# Substitutions in a minibinder against a Streptomyces monooxygenase

Target, an antibiotic biosynthesis monooxygenase from the Streptomyces violaceusniger group: MILRSWSARAPIGNTAAFLDTFKSSILPHMEGFPGYRGCYLLRREEDDQVHIQVLSLWNSPAAVEGFAGTDALTAVVSPAVADLMTDYDTEVRHETVVLDTVTGHDEDPATPKQEDPS

Starting design, a 93-residue minibinder: SEEEELQERLMREFERMIDRIERKGKQPTKEDYEELIRILRRLAEAGLRRAAELAIEFLRRALREGISRAEVVWNARMFLRPLRSIHELERQQ

The site on the target includes a helical stretch from Ser24 to Gly32, the adjoining loop residues Phe33 and Pro34, and the segments Gly66 to Gly69 and Val76 to Ala80. The binder meets it with helices 3 and 4. All structures and binding effects here come from computation, not measurement.

## Round 1: W74F and N75M

With W74F and N75M in binder helix 4, the design is predicted to bind far more tightly than the start. Phe74 lies against target Val76, Val77, Ser78 and Pro79 as the tryptophan did, but cannot make its hydrogen bond to the Val77 backbone. Met75 gives up the asparagine's hydrogen bond to target His29 and touches Ser25 instead.

Elsewhere, binder Leu54 and Phe58 reach target Pro28 and Ser25, and the backbone of binder Met78 hydrogen-bonds to His29. The helices may be seating more snugly, though neither substitution can be credited alone. Both are carried forward.

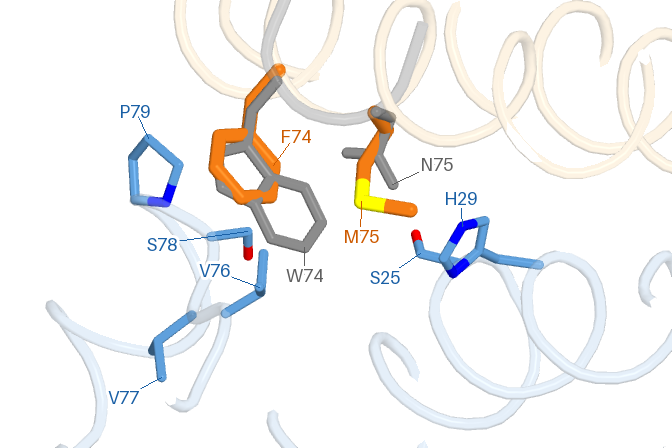
W74F and N75M near target Ser25, His29 and Val76 to Pro79, with old side chains gray, new ones orange and target residues blue. Here and below, any dashes link polar atoms that lie close in one sampled model; the description keeps to bonds found in a majority of the models.

## Round 2: P82M

Predicted binding is essentially unchanged by P82M in helix 4. Methionine covers the same target residues as proline: His29, Gly32 and Phe33. Binder Leu54 loses contact with target Glu31, and binder Phe79 with target Pro28. Removing a proline from a helix often helps, but here it brings no net gain, and Pro82 stays.

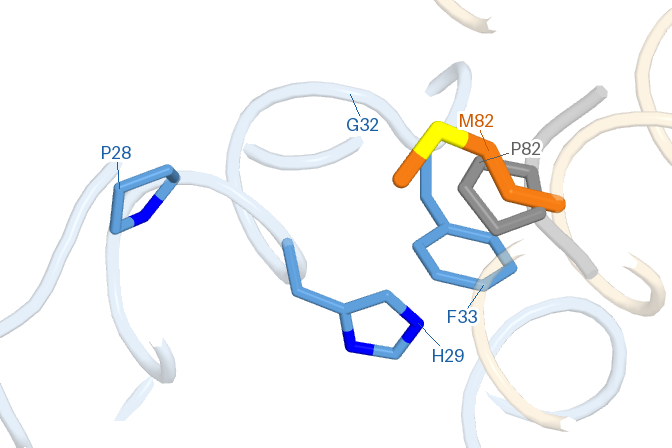
P82M beside target Pro28, His29, Gly32 and Phe33.

## Round 3: S85V

S85V, farther along helix 4, is predicted to boost binding. The serine touches only target Phe33, whereas valine also reaches Pro34 and Gly66. A branched, nonpolar side chain probably suits this hydrophobic patch better than a hydroxyl with no partner on the target. Val85 joins the best design so far.

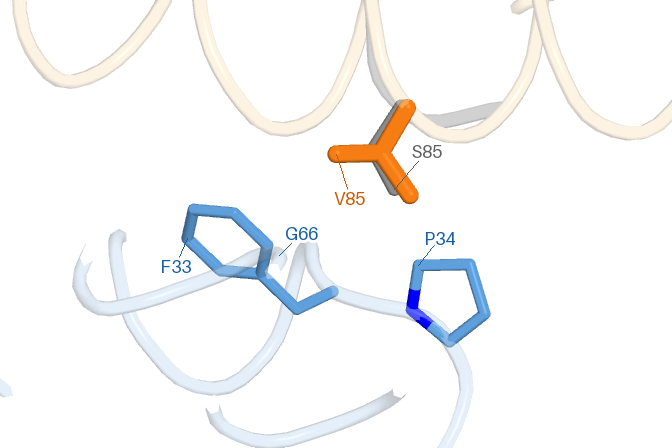
S85V with target Phe33, Pro34 and Gly66.

## Round 4: E71R and F74Y

The helix 4 pair E71R and F74Y is predicted to bind far worse, and no reliable complex emerges. In the best design so far, Glu71 hydrogen-bonds to target Ser78 and the Ala80 backbone, while Phe74 rests on Val77 to Pro79. Arginine reverses the charge at position 71, and tyrosine brings a hydroxyl to a largely nonpolar contact. Either could be responsible, and neither is kept.

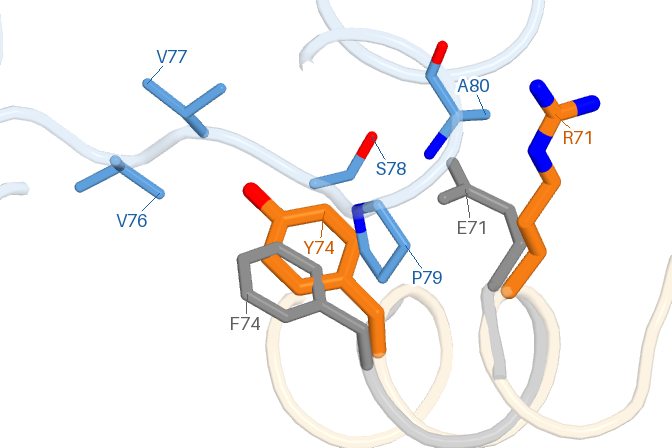
E71R and F74Y near target Val76 to Ala80, with the variant overlaid on the earlier design's pose.

## Round 5: F79Y and P82M

Predicted binding is improved when F79Y and P82M are made together in helix 4. Tyr79 keeps the phenylalanine's contact with target His29 but leaves Pro28, and Met82 takes over the proline's contacts with His29, Gly32 and Phe33. Binder Leu54 and Phe58 draw back from the target, so the contacts do not explain the gain.

P82M alone was neutral in round 2, which points to Tyr79 or the combination, although Val85 has also arrived since then. Both substitutions are carried forward.

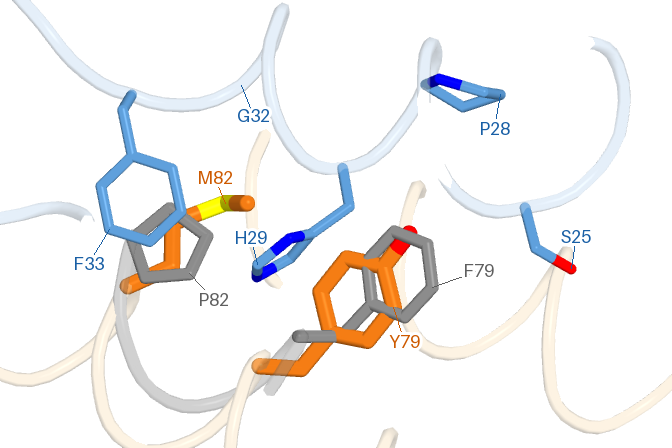
F79Y and P82M near target Ser25, Pro28, His29, Gly32 and Phe33.

## Round 6: L54F and R61T

Two substitutions in helix 3, L54F and R61T, give a design predicted to bind more weakly. Leu54 only grazes target Pro28 and Gly32, whereas phenylalanine presses against both and against Glu31. The short Thr61, however, loses the arginine's hydrogen bonds to target Ser24 and Ser25 and finds no lasting contact. That loss plausibly outweighs the added packing, though the two effects are not separated. The pair is dropped.

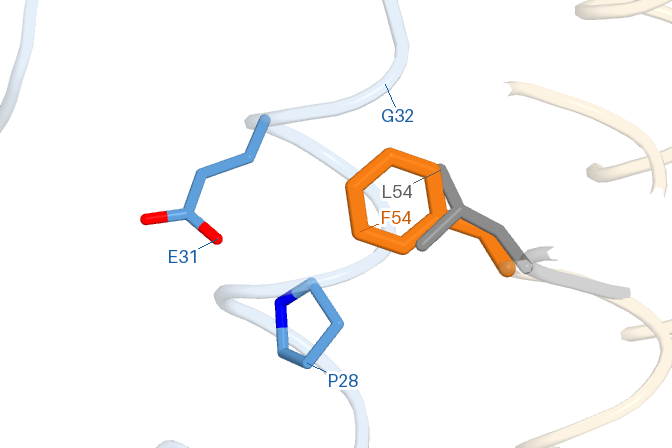
L54F facing target Pro28, Glu31 and Gly32.

## Round 7: M82Y

On its own, M82Y is predicted to diminish binding sharply. Tyrosine keeps the methionine's contacts with target His29, Gly32 and Phe33 and even adds a hydrogen bond to the Gly32 backbone. Binder Val85 regains target Pro34, while binder Met75 loses His29. The contacts hardly account for so large a drop, but a rigid ring may fit here less easily than a flexible chain. Met82 is retained.

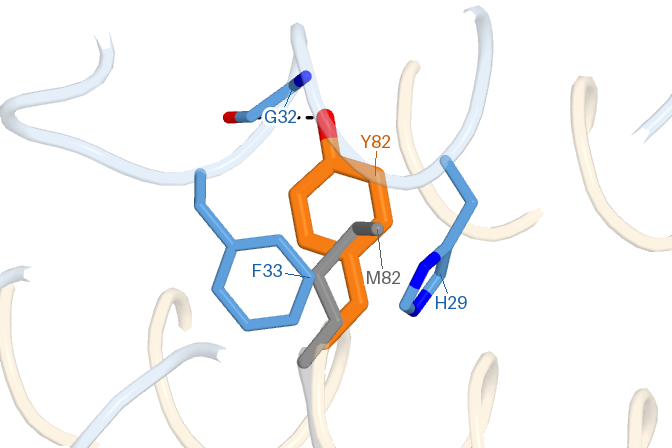
M82Y against target His29, Gly32 and Phe33.

## Round 8: E71T and M82V

Combining E71T with M82V greatly reduces predicted binding, and the binder can no longer be placed with confidence. Threonine is uncharged and probably too short to reproduce the glutamate's hydrogen bonds to target Ser78 and Ala80. Valine has less reach than the methionine lying across His29, Gly32 and Phe33. Both are also β-branched, which helices tend to disfavor. Their shares of the loss are unknown, and both are discarded.

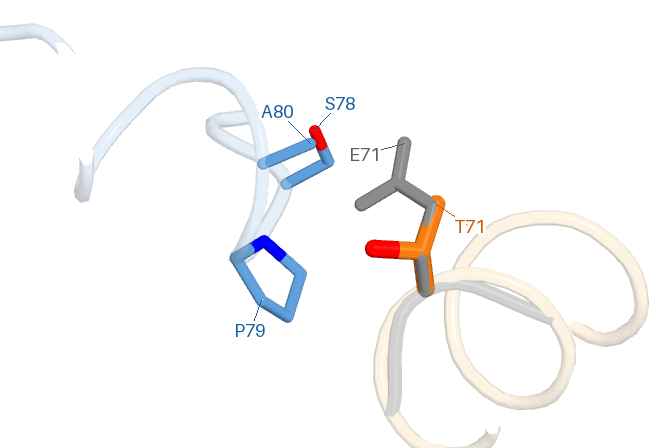
E71T by target Ser78, Pro79 and Ala80, with the variant superposed on the earlier design's pose.

## Round 9: Y79Q and M82V

The design carrying Y79Q and M82V is predicted to bind much more weakly. Gln79 only brushes target His29, where the tyrosine was packed, and Val82 keeps Gly32 and Phe33 but loses His29. New contacts from binder Arg81 to target Phe33 and from binder Val85 to target Pro34 do not compensate. Both substitutions uncover the same histidine, suggesting that packing around it matters. The best design so far stands.

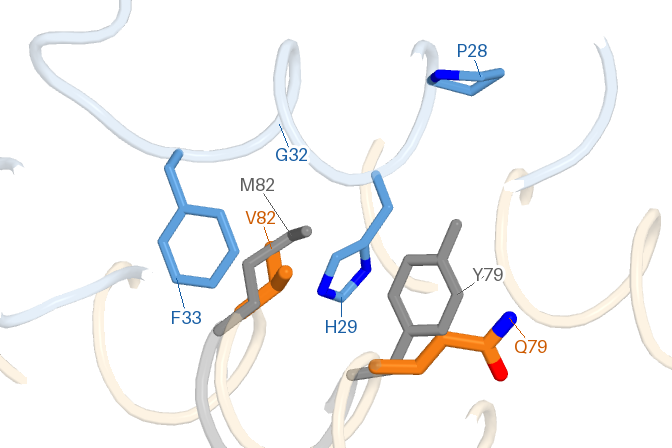
Y79Q and M82V near target Pro28, His29, Gly32 and Phe33.

## Round 10: A70K and M82A

Predicted binding falls steeply with A70K and M82A in helix 4. Lys70 touches target Pro79 just as alanine did. Ala82 reaches only Phe33, giving up His29 and Gly32, while binder Met75, Arg81 and Val85 pick up contacts nearby. The lost coverage at position 82 is the more visible cause, but a cost from the lysine cannot be excluded. Neither goes forward.

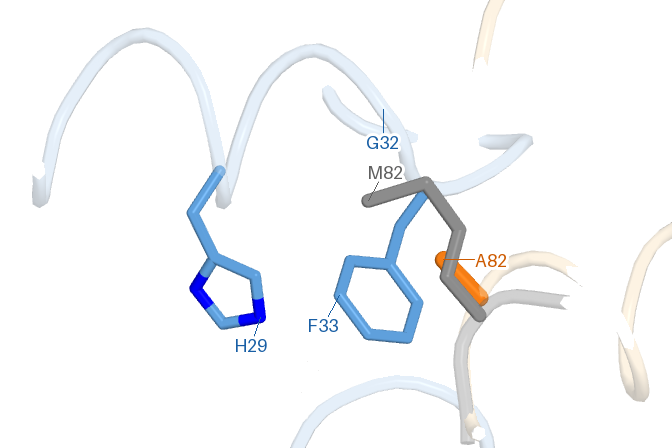
M82A with target His29, Gly32 and Phe33.

## Round 11: F74Q and V85T

With F74Q and V85T, the design is predicted to bind far worse, and its position on the target becomes uncertain. Glutamine replaces the ring spread over target Val76 to Pro79, and threonine swaps a methyl for a hydroxyl where Val85 meets target Gly66. Both make a nonpolar contact more polar, which likely makes it less favorable to bury. Phe74 and Val85 remain.

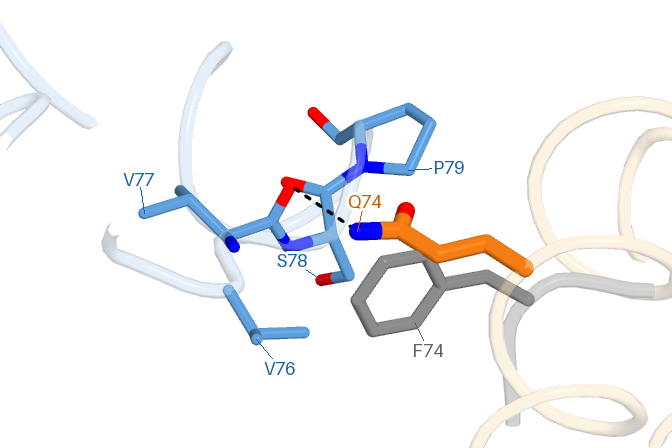
F74Q next to target Val76, Val77, Ser78 and Pro79.

## Round 12: F74S and R81S

F74S and R81S, both in helix 4, are predicted to diminish binding severely, leaving no dependable binding mode. Serine at 74 offers little surface in place of the ring on target Val76 to Pro79. At 81 it is probably too short to replace the arginine's hydrogen bonds to the backbone of target Phe67 and Ala68. The pair is set aside, with neither effect isolated.

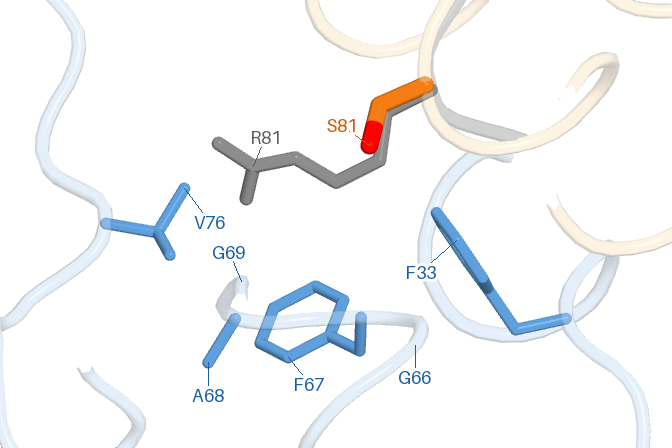
R81S near target Phe33, Gly66 to Gly69 and Val76, with the variant laid over the earlier design's pose.

## Round 13: E71R

E71R by itself is predicted to bind far more weakly, again without a trustworthy complex. Glutamate can accept hydrogen bonds from the target's Ser78 hydroxyl and Ala80 backbone at the start of a helix, where negative charge is generally favorable. Arginine is a positively charged donor and probably cannot fill that role. This substitution may have been enough to cause the loss in round 4, so the effect of F74Y stays open. Glu71 is kept.

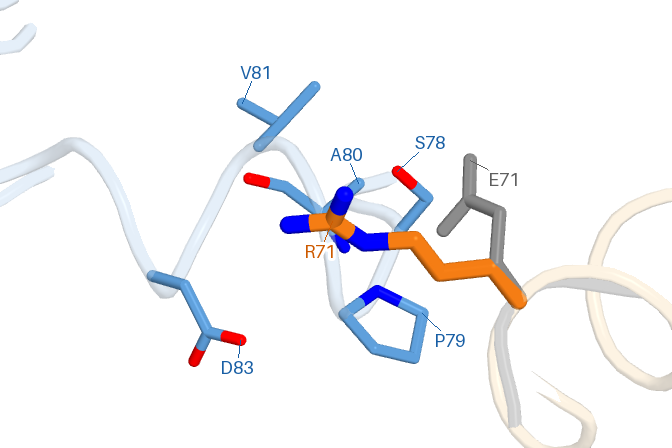
E71R near target Ser78 to Val81 and Asp83, with the variant placed on the earlier design's pose.

## Round 14: L54A and E71P

Predicted binding is greatly reduced by L54A in helix 3 with E71P in helix 4, and no convincing placement is found. Leu54 has only a marginal contact with target Pro28 and Gly32 to lose, though it may also support the binder's fold. Proline cannot supply the glutamate's hydrogen bonds to target Ser78 and Ala80 and may distort the helix. Given round 13, position 71 is the likelier cause. Both substitutions are dropped.

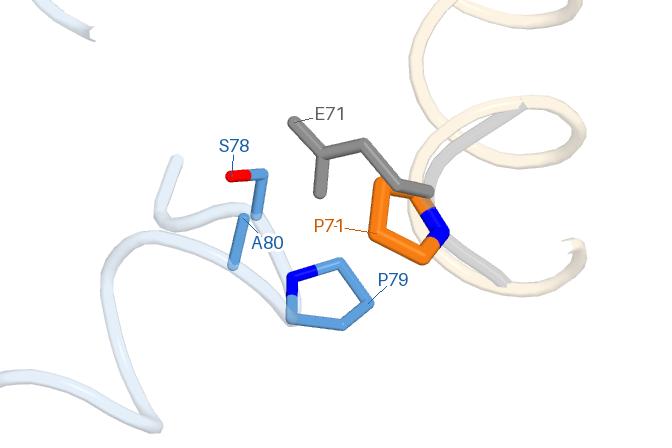
E71P beside target Ser78, Pro79 and Ala80, with the variant overlaid on the earlier design's pose.

## Round 15: R61H and M82I

Together, R61H and M82I are predicted to bind much worse. His61 scarcely reaches target Ser24 and Ser25, to which the arginine was hydrogen-bonded. Ile82 touches His29, Gly32 and Phe33 as methionine did, yet hydrogen bonds vanish between the binder's Met78 backbone and target His29, and between binder Arg81 and target Ala68. The shorter side chain at 61, the branching at 82 or both may unsettle the interface. Neither is adopted.

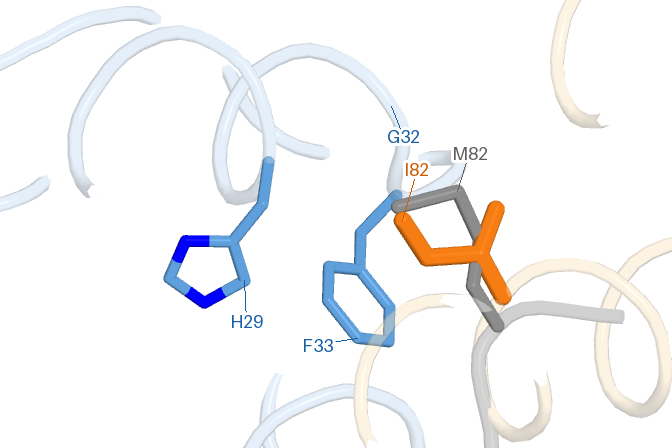
M82I against target His29, Gly32 and Phe33.

## Round 16: I86M

I86M in helix 4 leaves predicted binding about the same. Methionine rests on target Pro34 as isoleucine does, and binder Val85 also gains contact with that proline. This position seems to accept either hydrophobic shape, and Ile86 stays.

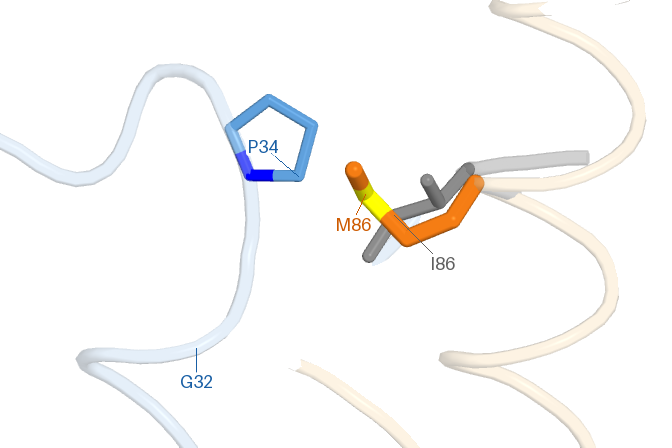
I86M near target Gly32 and Pro34.

## The final design

The best design overall comes from round 5 and carries W74F, N75M, F79Y, P82M and S85V. It is predicted to bind far better than the start, with a confidently modelled interface.

Final sequence: SEEEELQERLMREFERMIDRIERKGKQPTKEDYEELIRILRRLAEAGLRRAAELAIEFLRRALREGISRAEVVFMARMYLRMLRVIHELERQQ

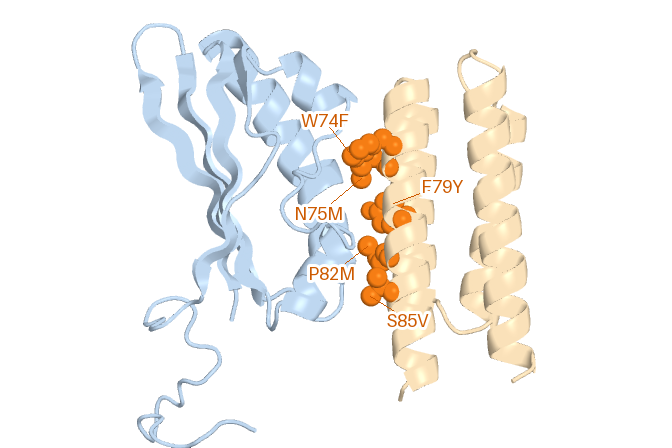
The whole final complex, with the target pale blue, the binder pale orange and side chains that differ from the start shown as orange spheres.

## What this target wants from a binder

The predictions favor a largely hydrophobic face on helix 4, flanked by polar anchors. The best-supported anchor is binder Glu71, which hydrogen-bonds to target Ser78 and Ala80; every variant replacing it fares far worse. Long arginines also appear useful at binder position 61, for target Ser24 and Ser25, and at 81, for the backbone of Phe67 and Ala68, though each was replaced only alongside another substitution.

Between these anchors, the favored binder has Phe74 over target Val76 to Pro79, and Met75, Met78, Tyr79 and Met82 around target His29. Met82 also covers Gly32 and Phe33. Valine is preferred to serine at binder position 85, near target Gly66, and either isoleucine or methionine serves at 86, joining binder Leu89 on target Pro34.

The predictions argue against arginine at 71 and tyrosine at 82. From paired substitutions, they also caution against polar, nonaromatic residues at 74 and 79, shorter side chains at 61 and 81, and alanine or β-branched residues at 82. An added hydrogen bond is no guarantee of better predicted binding here, where overall fit seems to matter more.